A phenylalanine sits on a helix of our target, with a leucine one turn away and an arginine in the loop on either side. The target is an XRE family transcriptional regulator from Lactobacillaceae, and the binder is a nanobody of 118 residues. Every structure here is predicted, and every verdict on binding is drawn from those predictions, with nothing measured.

The target sequence: MFIHMETNNKAETIKSWLANHRDLETQGSLAKHFGRSTTFVNLSLNKRMTTKGAESLVTEIYEYLHEKYGI

The starting nanobody: QVQLQESGGGLVQAGGSLRLSCAASGTISSFHFMGWYRQAPGKERELVAGIIDGRSIFYADSVKSRFTISRDNAKNTVYLQMNSLKPEDTAVYYCAALRLGPGDEVYWGQGTQVTVSS

In silico complex, binder last:
């Protein structure tokens, strides 16, 4: 990691972690935690929506998972 | 409240084509996302194709070059043209729409079955 974790790198890290830890968190459980729709979480993590709101959500999810699970 | 109704599913032989339609009961130009998910038996629902902000189009890697999404704002309808269908495309296809705001507004259709026989 040559630079700070970019939103794209965070999104890929989150998706990879979720795929291996379905018993701990899902896109749906994260959506519930952040008061957002699962659809918006899905689109944000798949980099289909790149607005400031989507990038902020990816960063918040990453920080949450990092703090709670050490990802 | 917006309602979404899918149509155009059915049984088709591998290599064949189907065109799905998703008719909305209201104006679709305000949706930040409108597109298609699919769910095969025993699998999680997955994103297939979509239109972001009425102009940016994307596809899942598994359907690129075979599927084409389009829209007709006058008819409040989004289409999914599915060509060169494979048995692994067998799934229930769901239309979905998202409008962002003070709260996320998400709308789902009831789904239409696509079955691709070998």
């Amino acid at each position: 990691m040559f630079i700070h974790m970019e939103t794209n790198n965070k999104a890929e890290t989150i998706k990879s972690w979720l795929a291996n830890h379905r018993d701990l968190e899902t896109q749906g459980s994260l959506a519930k935690h952040f008061g957002r729709s699962t659809t918006f979480v899905n689109l944000s993590l798949n980099k289909r929506m790149t607005t400031k709101g989507a990038e902020s959500l990816v960063t918040e999810i990453y920080e949450y998972l990092h703090e709670k699970y050490g990802i | 409240q917006v309602q979404l109704q899918e149509s155009g599913g059915g049984l088709v032989q591998a290599g064949g084509s189907l065109r799905l339609s998703c008719a909305a009961s209201g104006t679709i130009s305000s949706f930040h996302f409108m597109g298609w998910y699919r769910q095969a038996p025993g699998k999680e629902r997955e994103l297939v194709a979509g239109i972001i902000d009425g102009r940016s189009i994307f596809y899942a890697d598994s359907v690129k070059s075979r599927f084409t999404i389009s829209r007709d704002n006058a008819k409040n309808t989004v289409y999914l043209q599915m060509n060169s269908l494979k048995p692994e495309d067998t799934a229930v296809y769901y239309c979905a729409a998202l409008r962002l705001g003070p709260g996320d507004e998400v709308y789902w259709g009831q789904g239409t079955q696509v079955t691709v026989s070998s």

Numbering runs sequentially along each chain, without an antibody scheme. At the start, the binder's CDR3 sets L98 and L100 against that phenylalanine, target F40, and V106 against target T39, while its D104 forms a salt bridge with target R36 and hydrogen bonds with target S37. In CDR2, I52 meets target M49 and F58 meets target R48. In CDR1, F33 rests on target T39 and L43.

How should a candidate with I52F and F58W rank against the starting design? Above it, in predicted binding. F52 reaches target L43 and R48 as well as M49, and W58 stays against R48. The larger rings plausibly cover more of these side chains, though we cannot divide the credit. Binder F33 loses target T39 and framework Y37 loses target N42, yet both substitutions carry forward into the best design so far.

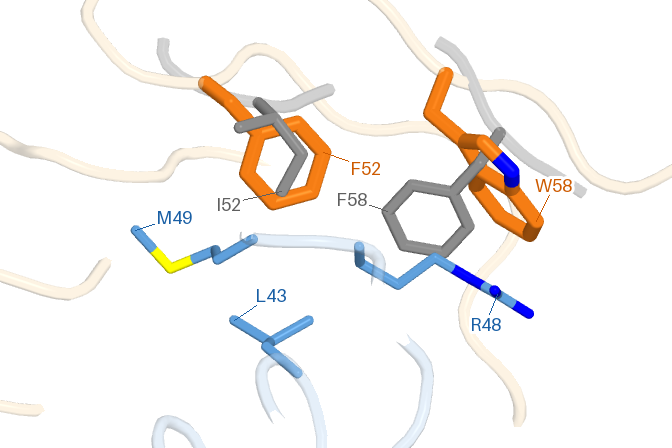
I52F and F58W beside target L43, R48 and M49, with old side chains gray, new ones orange and target residues blue. These views use one predicted model apiece and draw its polar contacts as dashes; the text counts only contacts that most of the models share.

What verdict would you give D53Y with L100G? Strongly unfavourable; predicted binding falls a long way. Binder D53 only grazes target T51, whereas L100 lies against target F40. The candidate has no reliable pose, so it is only an inference that glycine leaves that ring uncovered.

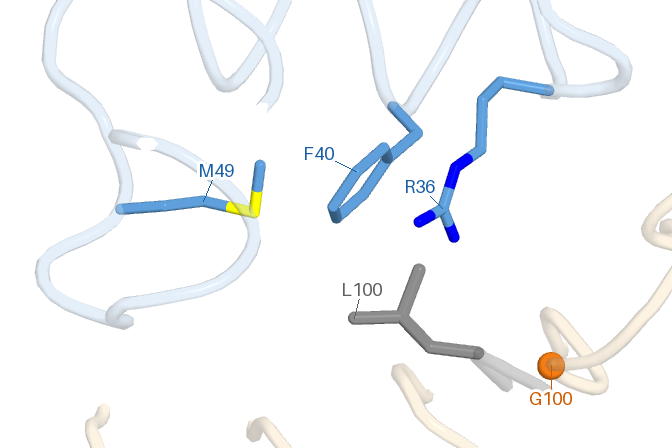
L100G with target R36, F40 and M49.

True or false: F52I with V106A would boost affinity? False; predicted affinity drops sharply. I52 loses target L43 and merely brushes R48 and M49, and A106 hardly reaches target T39. Both smaller side chains seem to leave the interface looser, even though binder Y37 regains its hydrogen bond to target N42 and binder L98 its contact with target T39.

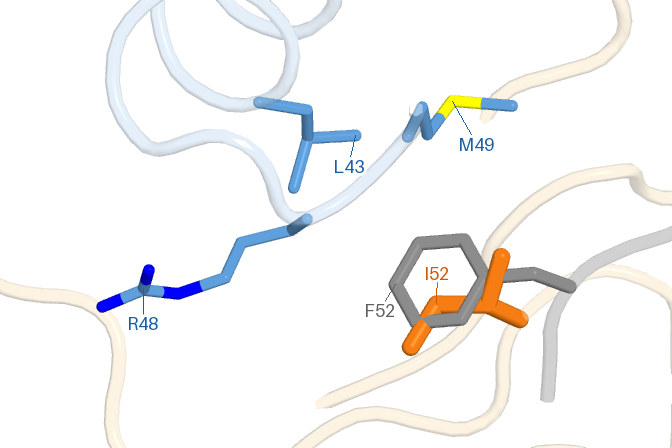
F52I with target L43, R48 and M49.

Where should W58H with L98G rank against the best design so far? Far below it, by prediction. No dependable pose emerges. The substitutions shrink the ring facing target R48 and remove a side chain from target F40, and either loss could matter.

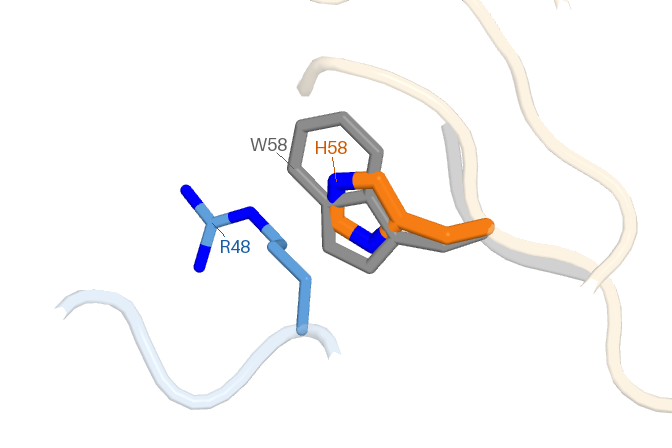
W58H near target R48, with the candidate laid onto the earlier design's pose.

How would you judge D53S with L100W? Unfavourably; computed binding is much weaker. Tryptophan may be too bulky for the place leucine fills at target F40, but the binder cannot be placed with confidence, and the serine near target T51 may share the blame.

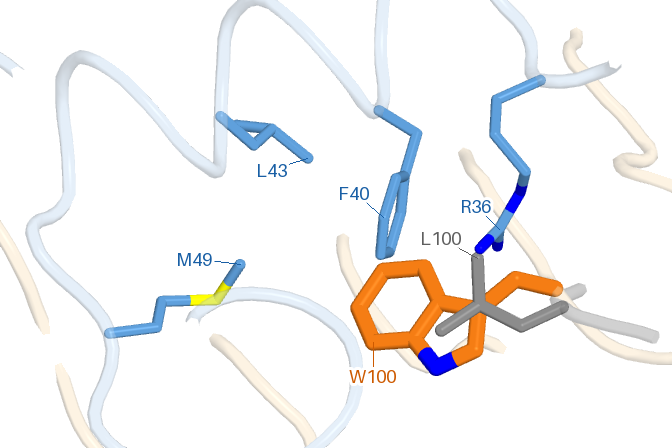
L100W among target R36, F40, L43 and M49.

Is it true that F52Y with G101E would raise affinity? No; modelled affinity falls steeply. Y52 keeps target R48 and M49 but loses L43, perhaps because a hydroxyl suits that nonpolar neighbour poorly. Binder G101 lies at the edge of target R36, yet glutamate there finds no lasting contact, despite the opposite charges.

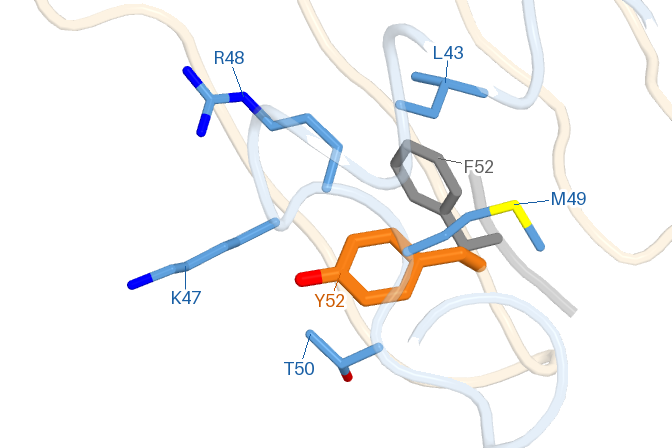
F52Y with target L43 and the stretch from K47 to T50.

How should G101W with D104W be ranked? Far below the best design so far in predicted binding, and without a trustworthy pose. Tryptophan cannot reproduce the salt bridge from binder D104 to target R36, and two large rings might also crowd this target loop.

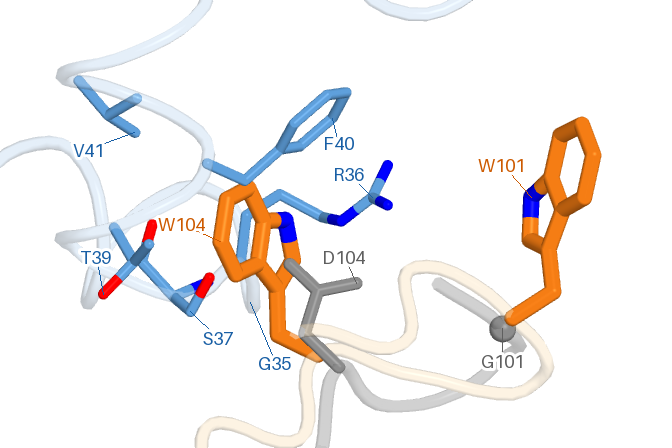
G101W and D104W near target R36, S37, T39 and F40, laid onto the earlier design's pose.

What is your verdict on W58D with L98E? Very unfavourable; expected binding goes far down. An acid facing target R48 sounds attractive, but it gives up the broad surface of tryptophan, while glutamate puts a charge where leucine meets target F40. With no settled pose, these remain chemical guesses.

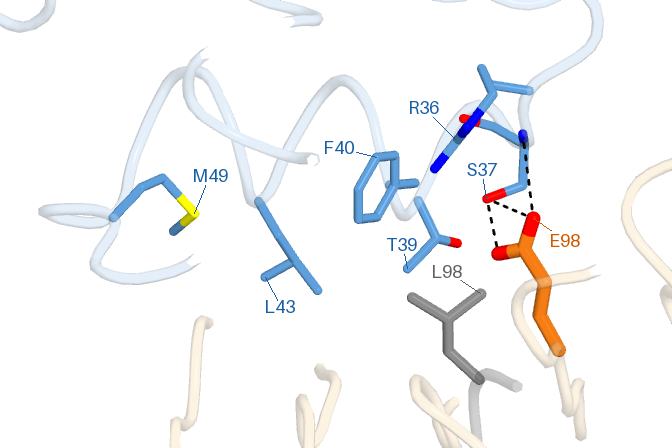
L98E with nearby target residues, including T39, F40 and L43.

True or false: D53L with W58S would strengthen binding? False; it is predicted to weaken greatly, and the pose is uncertain. Serine, like histidine and aspartate, offers target R48 less surface than tryptophan does. That fits all three results, although each includes a second substitution.

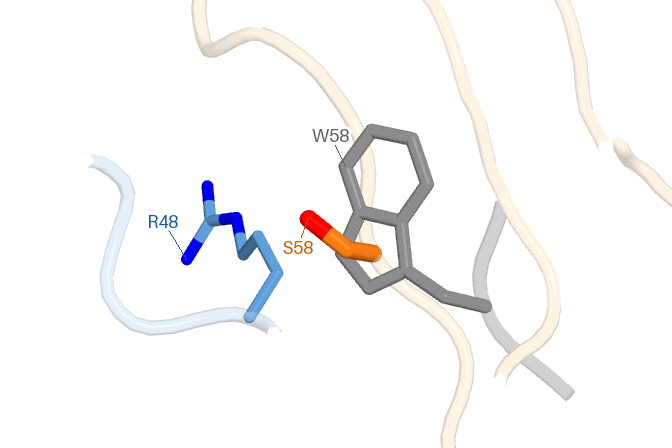
W58S beside target R48.

Where would you place L98T with L100I? Far beneath the best design so far, as computed. These look like modest changes, yet no convincing pose survives. Both new side chains branch next to the backbone, so they may lack the reach and shape with which the leucines meet target F40.

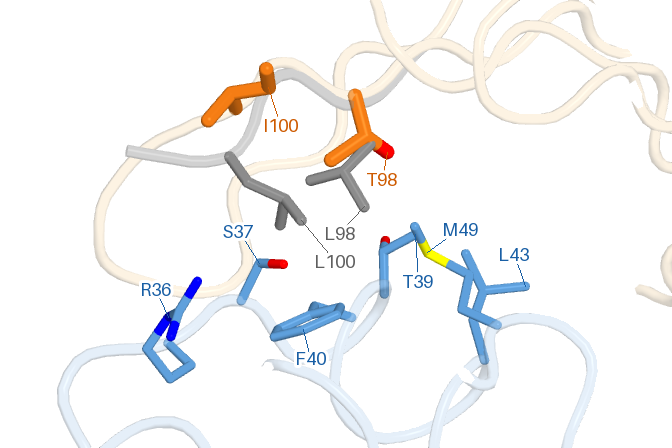
L98T and L100I around target T39, F40 and L43, laid onto the earlier design's pose.

What verdict would you give H32N with S56R? Favourable; predicted binding goes up. In CDR1, N32 brushes target M49 just as histidine does. In CDR2, S56 has no lasting contact, but R56 donates a hydrogen bond to the backbone of target R48. Arginine's reach is the likelier explanation, though it is not tested alone. Both substitutions join the best design so far.

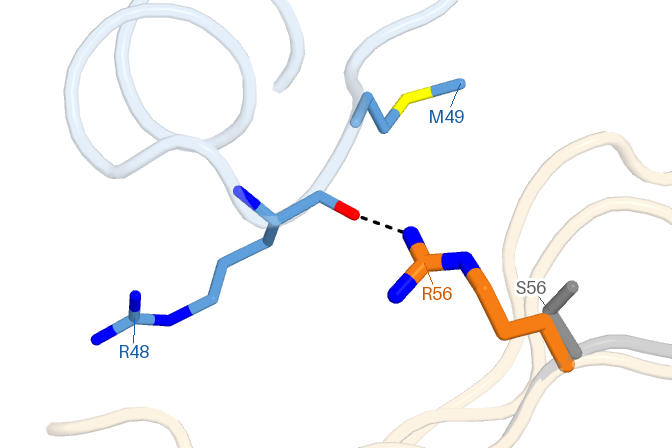
S56R beside target R48 and M49.

True or false: D53T with D104E would improve affinity? False; computed affinity is far lower. E104 keeps the salt bridge to target R36 and the hydrogen bonds to S37, while its packing shifts from S37 to F40. T53 loses a faint contact with target T51, and framework E44 gains a salt bridge to target R22. These contacts do not explain so large a fall.

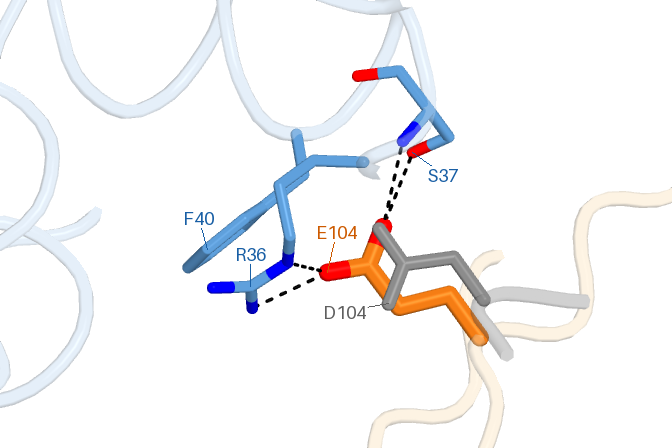
D104E with target R36, S37 and F40.

How should L98E with D104G rank against the best design so far? Far below it, in a different predicted pose. E98 leaves target F40 and forms hydrogen bonds with target T38 and T39, while G104 has none of aspartate's hold on target R36 and S37. The new bonds apparently do not repay what is lost.

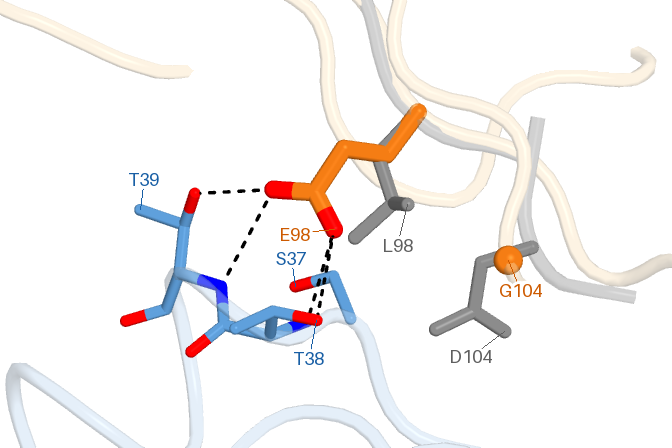
L98E and D104G with target S37, T38 and T39, the old binder laid onto the new pose.

How would you judge L98F with L100F? Very unfavourably; modelled binding drops a great deal. F98 moves from target F40 to T39 and L43, and F100 spreads over F40, L43 and M49. Meanwhile binder F33 loses target L43 and binder V106 loses target T39, which suggests that the rings gain their contacts by displacing neighbours.

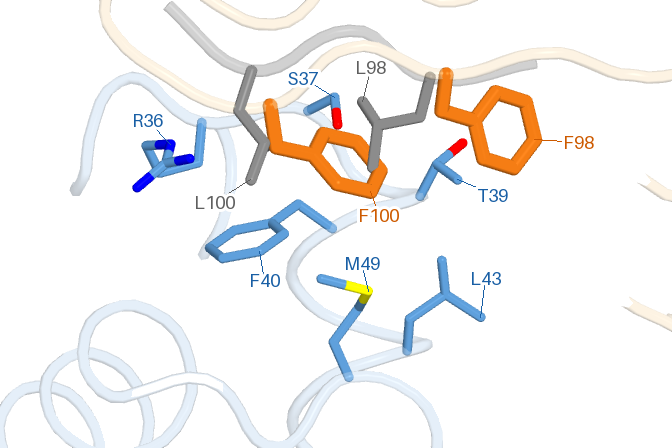
L98F and L100F among target T39, F40, L43 and M49.

Is it true that F52Y with D104A would boost affinity? No; predicted affinity plunges, and no pose is reliable. Alanine has no charge for target R36 and no side-chain acceptor for target S37, and tyrosine may again disturb the contact with target L43.

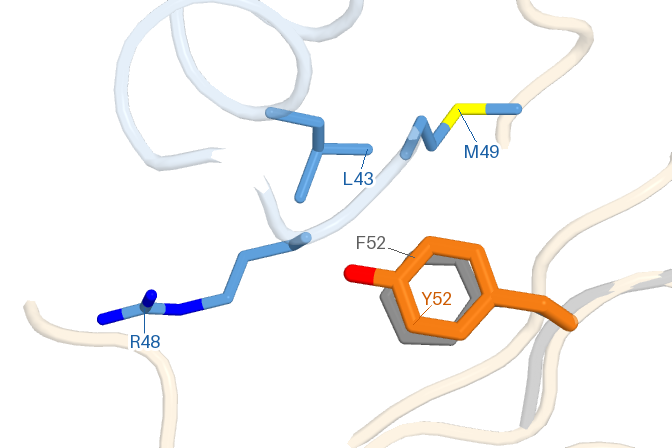
F52Y near target L43, R48 and M49, laid onto the earlier design's pose.

Where does D53E with D104S belong in the ranking? Far under the best design so far in expected binding. S104 lets go of target R36 and S37. E53 settles against target T51, binder L98 adds target T39 and M49, and binder E105 takes over the salt bridge to R36. Charge pairing alone therefore seems a poor replacement for an aspartate that also holds S37.

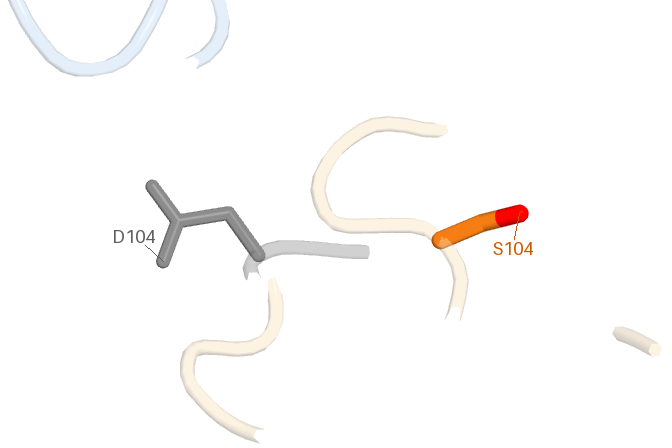
D104S, with the old binder laid onto the new pose and no target residue close enough to draw.

What is your verdict on F52Y with D53M? Strongly unfavourable; predicted binding is much reduced. Y52 again keeps target R48 and M49 while losing L43, and M53 gives up the light contact with target T51. Tyrosine has now fared badly alongside three different substitutions, which casts suspicion on its hydroxyl without isolating it.

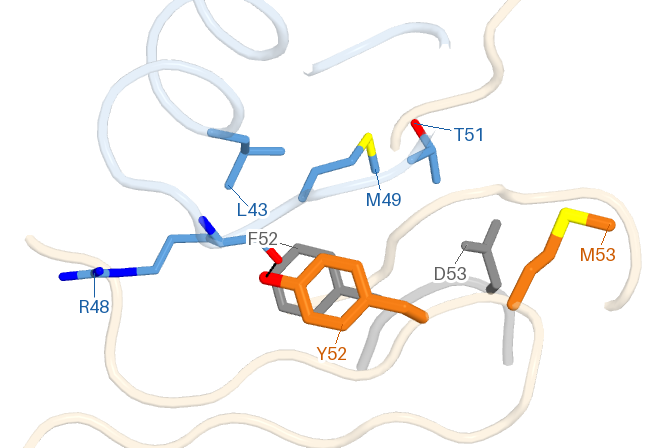
F52Y and D53M with target L43, R48, M49 and T51.

The best design overall carries H32N, I52F, S56R and F58W. Its predicted binding is far better than that of the start, and its interface is modelled with confidence.

Its sequence: QVQLQESGGGLVQAGGSLRLSCAASGTISSFNFMGWYRQAPGKERELVAGIFDGRRIWYADSVKSRFTISRDNAKNTVYLQMNSLKPEDTAVYYCAALRLGPGDEVYWGQGTQVTVSS

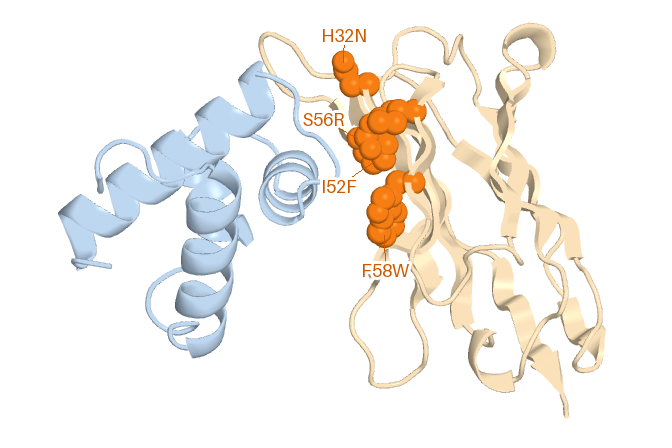
The whole final complex, with the target pale blue, the binder pale orange and the side chains that differ from the start as orange spheres.

So what does this target want from a binder? In CDR2, the predictions favour phenylalanine at 52 across target L43, R48 and M49, tryptophan at 58 against R48, and arginine at 56 reaching the R48 backbone. In CDR3, they favour leucines at 98 and 100 on target F40, valine at 106 on target T39, and aspartate at 104 holding both target R36 and S37. Binder F33 and L47 complete the interface, on target L43 and R48 respectively.

Because the substitutions come in pairs, the warnings are inferences too. The predictions argue against a hydroxyl or a smaller side chain at binder position 52, against shrinking 58, against changing the size, shape or polarity of the two CDR3 leucines, and against replacing D104, even with glutamate. Every candidate that alters binder D53 also fares badly, but always alongside a change at a main contact, so its own role remains open.